Scientist: An exposed phenylalanine sits on a strand of our target, a DUF1934 family protein from Carnobacteriaceae, with acidic residues nearby.

The target sequence is: MRKVKINFISTIKQENVLKVKKEYIGHLIEKNHCYYLRYKDAEYGKVTVKYDKVTHTITCLWENHHVKRMVFSMEYVTEMLYQLPQSHLLLDVHTMMLNVDIFEDLLKKIVFAYQLKEKDDIFGEYTIQYDIRPC

The starting nanobody, numbered sequentially along its chain, is: QVQLQESGGGLVQAGGSLRLSCAASGNIYVSKFLGWYRQAPGKEREFVAAITSGGSTDYADSVKGRFTISRDNAKNTVYLQMNSLKPEDTAVYYCASMLQGYWGQGTQVTVSS

Backbone model:
């Protein structure tokens, strides 16, 4: 377990790009071919970002969100469950880009881009970036 | 620039009705999944209703059967028809883009006894 400073950038693509930039203090854990980035967000609670080196996938988990879990993979389409009180919305997650920078066994950067779709109907496009450094 | 513009709030007596509107502009994805939240003084913001571009809807238990969400795709606008209003429905009502996290400025609904 290592204490880290995390710069988070979320970009919503289309027209004038909206960027959300946040800074966190969190922890980086390496276990069983995976990196786990863990931090707390004021709105979403505990957040875990898992990178699996073997499968080249990102898994995101949120404690306090309508979406509890997302998986990003360049190999296959995954599903996002948006939970509502009496129903749910199920959208396909199409990962368009997934780049991970590891230097001297330290996770330094994660960048991925994806589309949320129902069949051919696009509900959103996003780019997510994490810059990670020891502190 | 994304804008969510609420309108239609006001003062109404218990048992009455109001219709709220939310017009979305500035991004083609923002209107794909729109919803209403409300916040009463001293309380946390709570979900009220949501609708997708395909017409799927959901409601909080406290408003089901009394409120109806609908949309006009030509106007990029969603509506909240609020019937059988109660004093406990008094709140600022916010329009939200459920997937992008944009919020309107809110419109006040006050239900008197």
């Amino acid at each position: 377990m290592r204490k880290v400073k995390i710069n988070f950038i979320s970009t919503i693509k289309q027209e004038n790009v909206l960027k959300v930039k946040k800074e966190y203090i969190g922890h980086l854990i390496e276990k069983n071919h995976c990196y786990y980035l863990r931090y707390k967000d004021a709105e979403y609670g505990k957040v875990t970002v898992k990178y699996d080196k073997v499968t080249h996938t990102i898994t995101c988990l949120w404690e306090n969100h309508h979406v509890k879990r997302m998986v990003f993979s360049m190999e296959y389409v995954t599903e996002m469950l948006y939970q509502l009180p009496q129903s749910h919305l199920l959208l396909d997650v199409h990962t368009m880009m997934l780049n991970v920078d590891i230097f001297e066994d330290l996770l330094k950067k994660i960048v991925f881009a994806y589309q949320l779709k129902e069949k051919d109907d696009i509900f959103g496009e996003y780019t997510i970036q994490y810059d990670i450094r020891p502190c | 620039q994304v804008q969510l513009q609420e309108s239609g709030g006001g003062l109404v007596q218990a048992g009455g009705s109001l219709r709220l509107s939310c017009a979305a502009s500035g991004n083609i994805y923002v209107s794909k999944f729109l919803g209403w939240y409300r916040q009463a003084p001293g309380k946390e913001r709570e979900f009220v209703a949501a609708i997708t571009s395909g017409g799927s809807t959901d409601y909080a238990d406290s408003v089901k059967g009394r409120f109806t969400i609908s949309r006009d795709n030509a106007k990029n606008t969603v509506y909240l028809q609020m019937n059988s209003l109660k004093p406990e429905d008094t709140a600022v009502y916010y329009c939200a883009s459920m997937l992008q996290g944009y919020w309107g400025q809110g419109t006040q609904v006050t239900v008197s006894s």

Colleague: That is target F123, which touches binder Y29, K32 and L99. A structure prediction model supplies every structure and outcome here, so none is a measurement.

Scientist: In brief, what is the binding consequence of F33S in CDR1 with D58T in CDR2?

Colleague: A large predicted decline, with no reliable binding arrangement. Serine gives up the ring that meets target Y82, L84 and L89, while threonine removes the carboxylate from a position that hydrogen-bonds to target Q86 and S87. Either loss could matter.

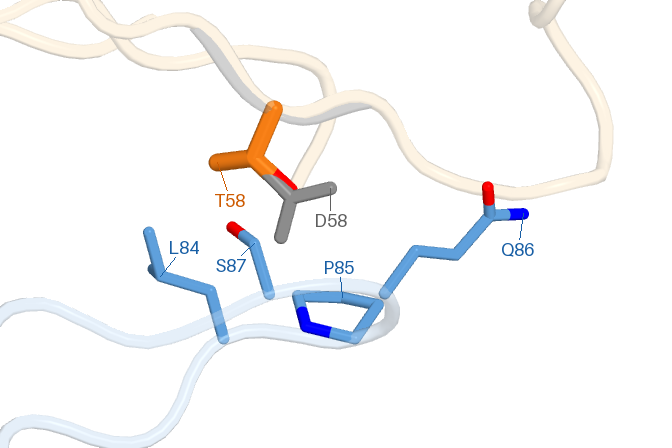
D58T, with the variant overlaid on the earlier pose, near target L84, Q86 and S87, showing the old side chain in gray, the new in orange and target residues in blue. These views use one predicted model apiece and draw its polar contacts as dashes; the text goes by what most predictions agree on, which may be fewer bonds.

Scientist: Do N27G in CDR1, with G54R and S56N in CDR2, render the binder less effective?

Colleague: No, more effective by prediction, and this becomes the parent sequence. Binder position 54 goes from no lasting contact to salt bridges with target E118 and D121. Position 27 still only grazes the target and 56 stays clear, though binder V2 and I28 gain contacts with target Q14. Charge pairing plausibly helps, but no replacement is isolated.

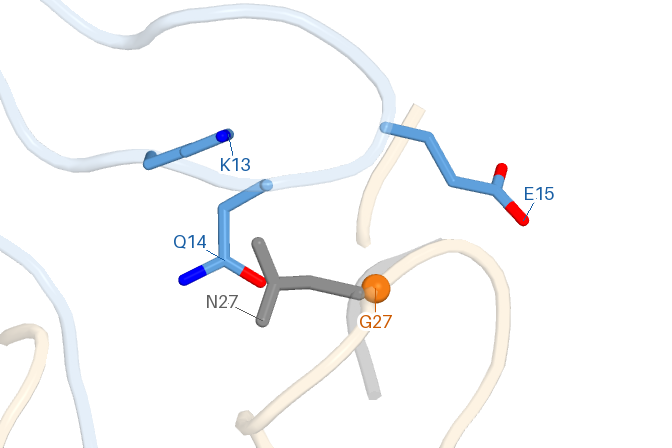
N27G near target K13, Q14 and E15.

Scientist: Could I28L, Y29K and R54F give a tighter hold?

Colleague: No, the predicted hold is far looser. Binder Y29 lies along target I122 to E125, whereas lysine leaves that strand to pair with target E15. Leucine at 28 loses the backbone hydrogen bond to target Q14, and phenylalanine at 54 touches target E118 but cannot form salt bridges. The new charge pairing apparently fails to compensate.

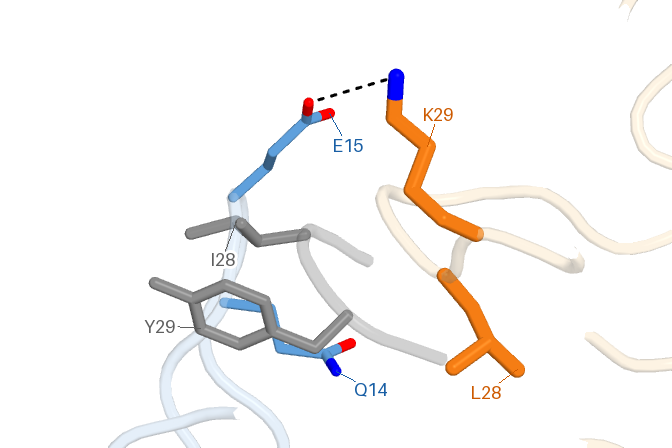
Y29K and I28L, with the old binder overlaid on the new pose, near target Q14 and E15.

Scientist: Imagine the parent sequence with only F33L and, in CDR3, M98L. How does affinity compare?

Colleague: Predicted affinity is much lower. Leucine at 33 keeps target Y82 but loses L84 and L89, suggesting it covers too little of this hydrophobic patch. Binder position 98 still touches Y82, but its backbone hydrogen bond there disappears.

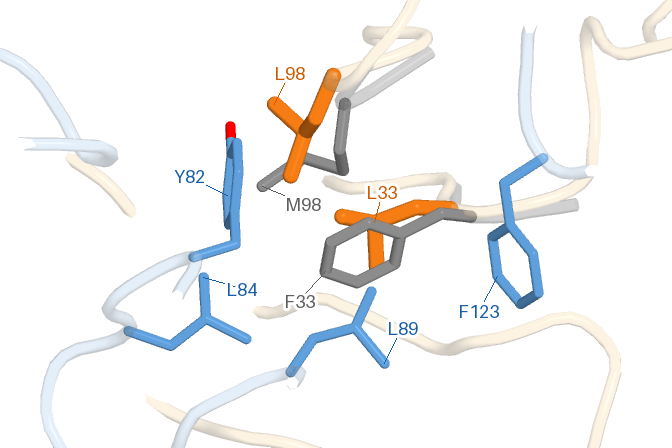
F33L and M98L near target Y82, L84, L89 and F123.

Scientist: Is binding preserved with I28N and T57H?

Colleague: Preserved and improved, the model predicts, so both join the parent sequence. Asparagine at 28 retains the backbone hydrogen bond to target Q14 while shedding isoleucine's nonpolar contact. Binder position 57 merely brushes target S87 before and after. These contacts don't explain the gain.

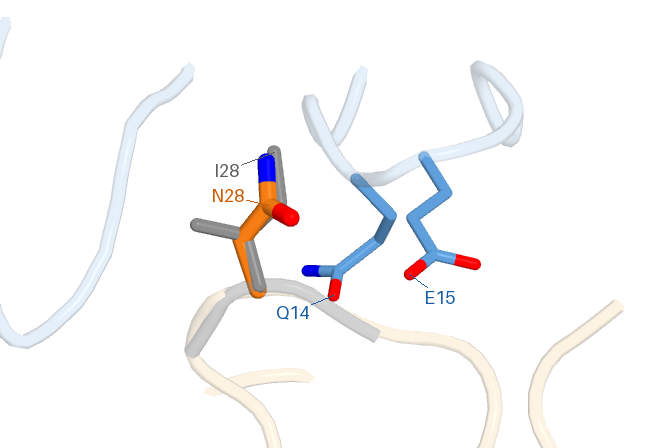
I28N beside target Q14 and E15.

Scientist: What follows from K32R and L99P?

Colleague: A steep predicted decline, and the model cannot place the binder with confidence. Binder K32 pairs with target D121, while L99 nestles among target Y82, L116 and F123 and makes a backbone hydrogen bond to Y126. Arginine keeps the charge, but proline shortens the hydrophobic reach and constrains the backbone, making it the likelier culprit.

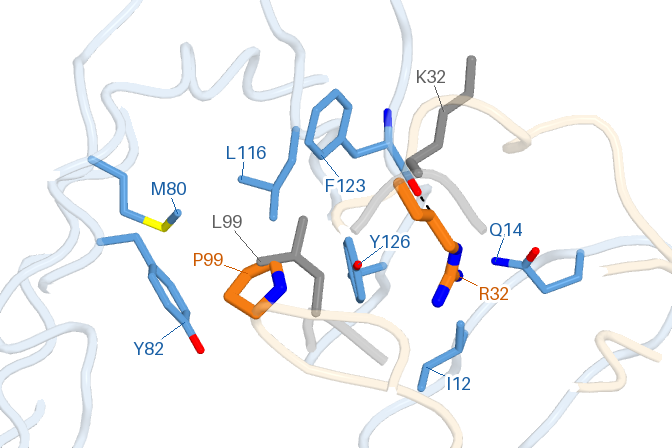
L99P and K32R with target Y82, L116, F123 and Y126.

Scientist: Do N28E and L99F make the binder less effective?

Colleague: Yes, far less effective in the prediction. Glutamate at 28 loses the bond to target Q14. Phenylalanine at 99 keeps target Y82 and F123 and reaches L91, but loses L116 and the bond to Y126. The ring may fit this hollow poorly despite being hydrophobic.

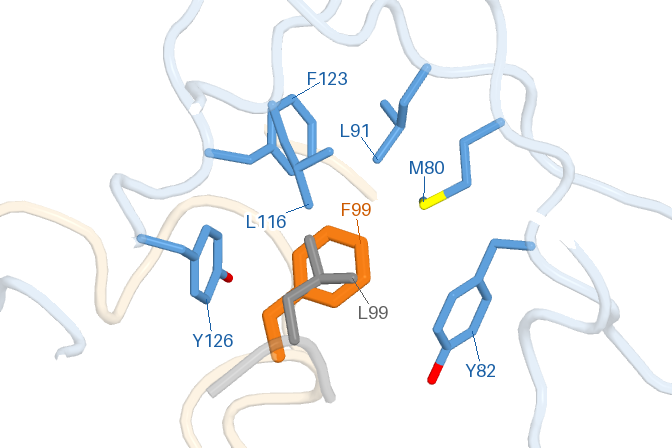
L99F among target Y82, L91, L116, F123 and Y126.

Scientist: Could F33W with N56D tighten the hold?

Colleague: No, it is expected to loosen. Tryptophan keeps target Y82, L84 and L89 and adds F123. Meanwhile binder position 56, previously just skimming L89, puts a negative charge near target E118. Repulsion could outweigh the extra contact, or the larger ring could itself be unfavorable.

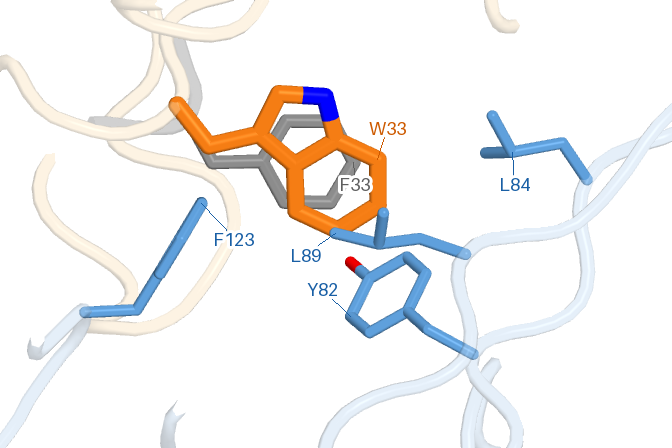
F33W with target Y82, L84, L89 and F123.

Scientist: Suppose a design differs only by S53Y and D58Q, both in CDR2. How does its affinity compare?

Colleague: Modelled affinity is higher, and this is the new parent sequence. Tyrosine at 53 rests against target D121 and F123, which serine hardly reaches. Glutamine at 58 trades hydrogen bonds with target Q86 and S87 for one to the H88 backbone, and touches L84, S87 and L89. Both longer side chains may cover the surface better. Binder N28 also shifts its backbone bond from target Q14 to E15.

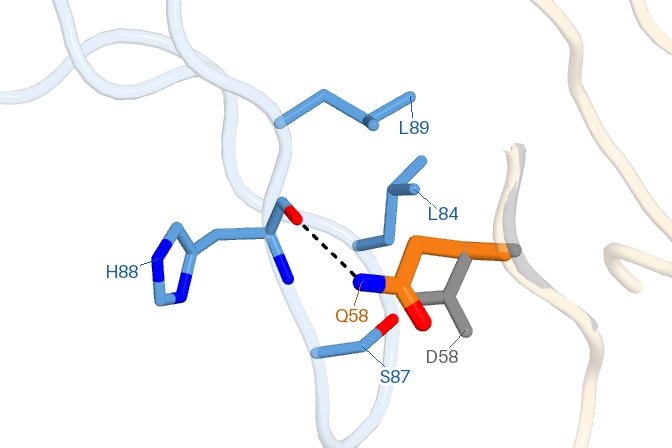
D58Q, with the old binder overlaid on the new pose, near target L84, S87, H88 and L89.

Scientist: Does binding survive G26S and A50V?

Colleague: Yes, predicted binding is essentially preserved, and the parent sequence stays. Binder position 26 remains at the fringe of target E15. Valine at 50 meets target L84, where alanine only grazes L89, but binder residues 28 to 30 lose their backbone bonds to E15. Gain and loss may cancel.

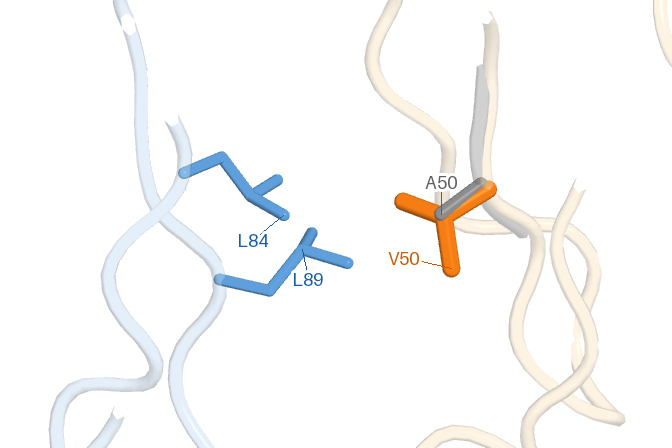
A50V near target L84 and L89.

Scientist: Briefly, what is the consequence of N28S and F33Y?

Colleague: A decline in predicted binding. Tyrosine touches target Y82, L89 and F123, just as phenylalanine now does. With serine at 28, the backbone bonds from binder residues 28 to 30 to target E15 vanish. The previous design loses those without a net cost, so the added hydroxyl beside hydrophobic residues may share responsibility.

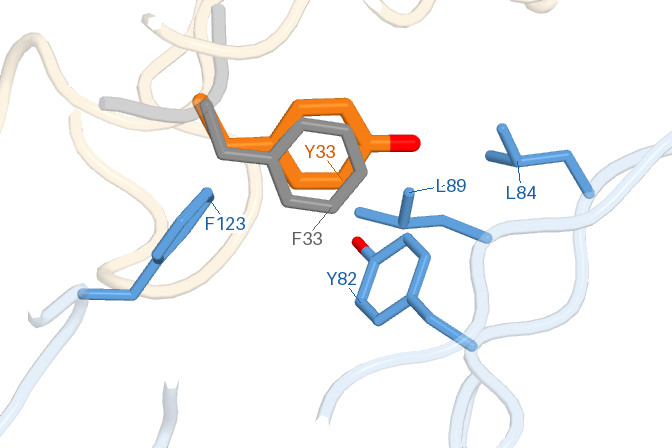
F33Y with target Y82, L84, L89 and F123.

Scientist: Do N28I and R54S leave the binder less effective?

Colleague: No, it is predicted to be about equally effective, and neither is carried forward. Isoleucine at 28 exchanges the bond to target E15 for contact with Q14. Serine at 54 loses the salt bridge to target D121 and contact with K119, but keeps the backbone bond to E118 and adds another hydrogen bond there. A small polar residue can apparently stand in for arginine here.

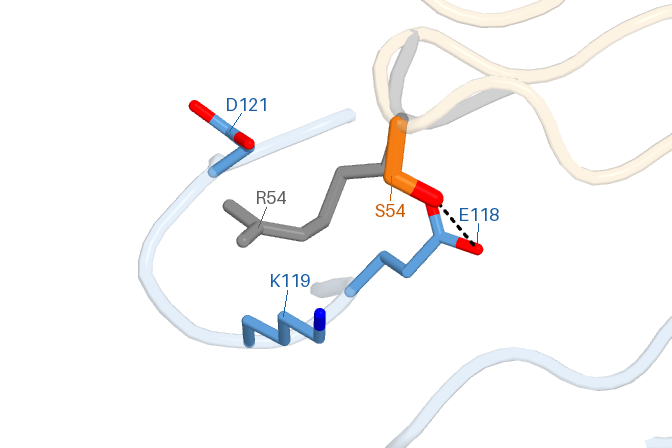
R54S near target E118, K119 and D121.

Scientist: Could T52M with L99Y give a firmer grip?

Colleague: No, the computed grip is much weaker, with no trustworthy placement. Methionine lacks the hydroxyl through which binder T52 can hydrogen-bond to target E118. Tyrosine brings a bulky, polar-tipped ring to the spot where binder L99 meets target Y82, L91, L116 and F123. Either could disrupt the fit.

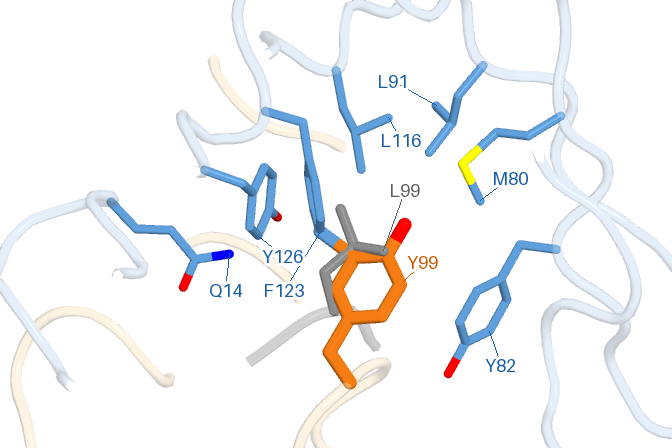
L99Y among target Y82, L91, L116 and F123.

Scientist: Picture the parent sequence with just G27L and L99P. How does affinity compare?

Colleague: Expected affinity is far lower, and no convincing complex emerges. Binder G27 scarcely reaches target E15, though leucine could restrict its loop. Proline again removes the leucine from the target's hydrophobic hollow. Two such declines with different partners point toward L99P, without isolating it.

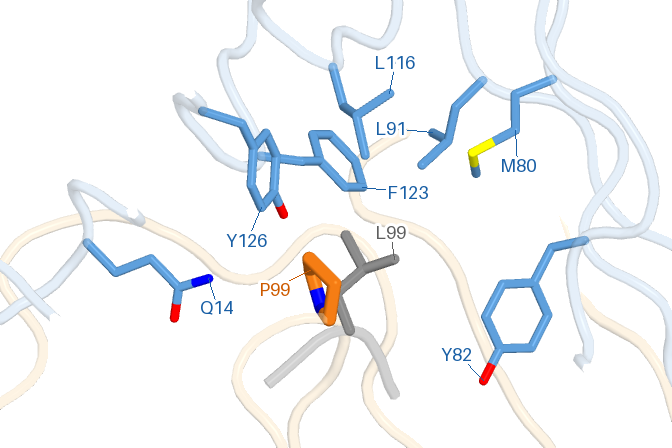
L99P, with the variant overlaid on the earlier pose, near target Y82, L91, L116 and F123.

Scientist: Is binding preserved with V30R, A50F and Y53N?

Colleague: No, it is sharply reduced in the prediction, and the binder's position is uncertain. Binder V30 bonds to target E15 through its backbone, so arginine's effect is unclear. Phenylalanine at 50 may crowd target L89, and asparagine at 53 removes the ring lying against target D121 and F123.

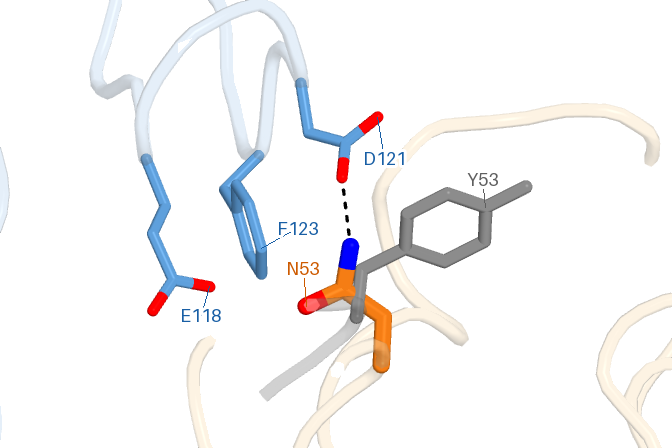
Y53N near target E118, D121 and F123.

Scientist: Which design comes out best overall?

Colleague: The one carrying N27G, I28N, S53Y, G54R, S56N, T57H and D58Q. It has a confidently modelled interface and far better predicted binding than the start.

Its sequence is: QVQLQESGGGLVQAGGSLRLSCAASGGNYVSKFLGWYRQAPGKEREFVAAITYRGNHQYADSVKGRFTISRDNAKNTVYLQMNSLKPEDTAVYYCASMLQGYWGQGTQVTVSS

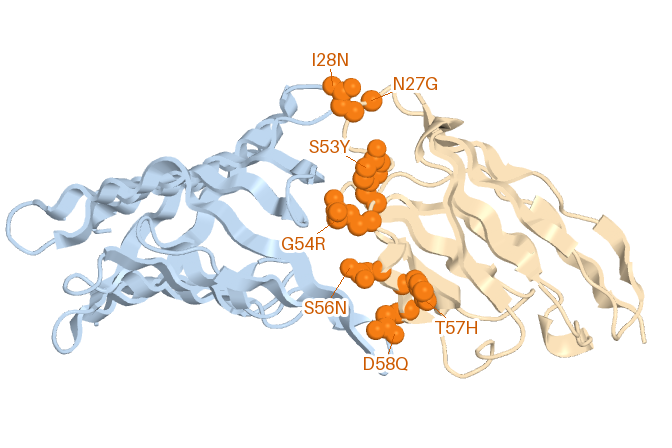
The whole final complex, with the target pale blue, the binder pale orange and side chains that differ from the start as orange spheres.

Scientist: So what does this target want from a binder?

Colleague: The predictions favor hydrophobic coverage around target Y82 and F123, with polar partners at the edges. That means binder F33 and L99 in the middle, tyrosines at 29 and 53 beside F123, and M98 against Y82. Facing acidic target E118 and D121, they favor hydrogen-bond donors or positive charge: threonine at 52, arginine or serine at 54, and asparagine at 56. Glutamine at 58 suits the stretch from target L84 to L89, while CDR1 meets target E15 through its backbone.

Every design replacing F33 or L99 fares worse, even with similar chemistry. The predictions also discourage negative charge near target E118, a bulky ring at binder position 50, and giving up either tyrosine. Because replacements always come in groups, each preference remains an inference.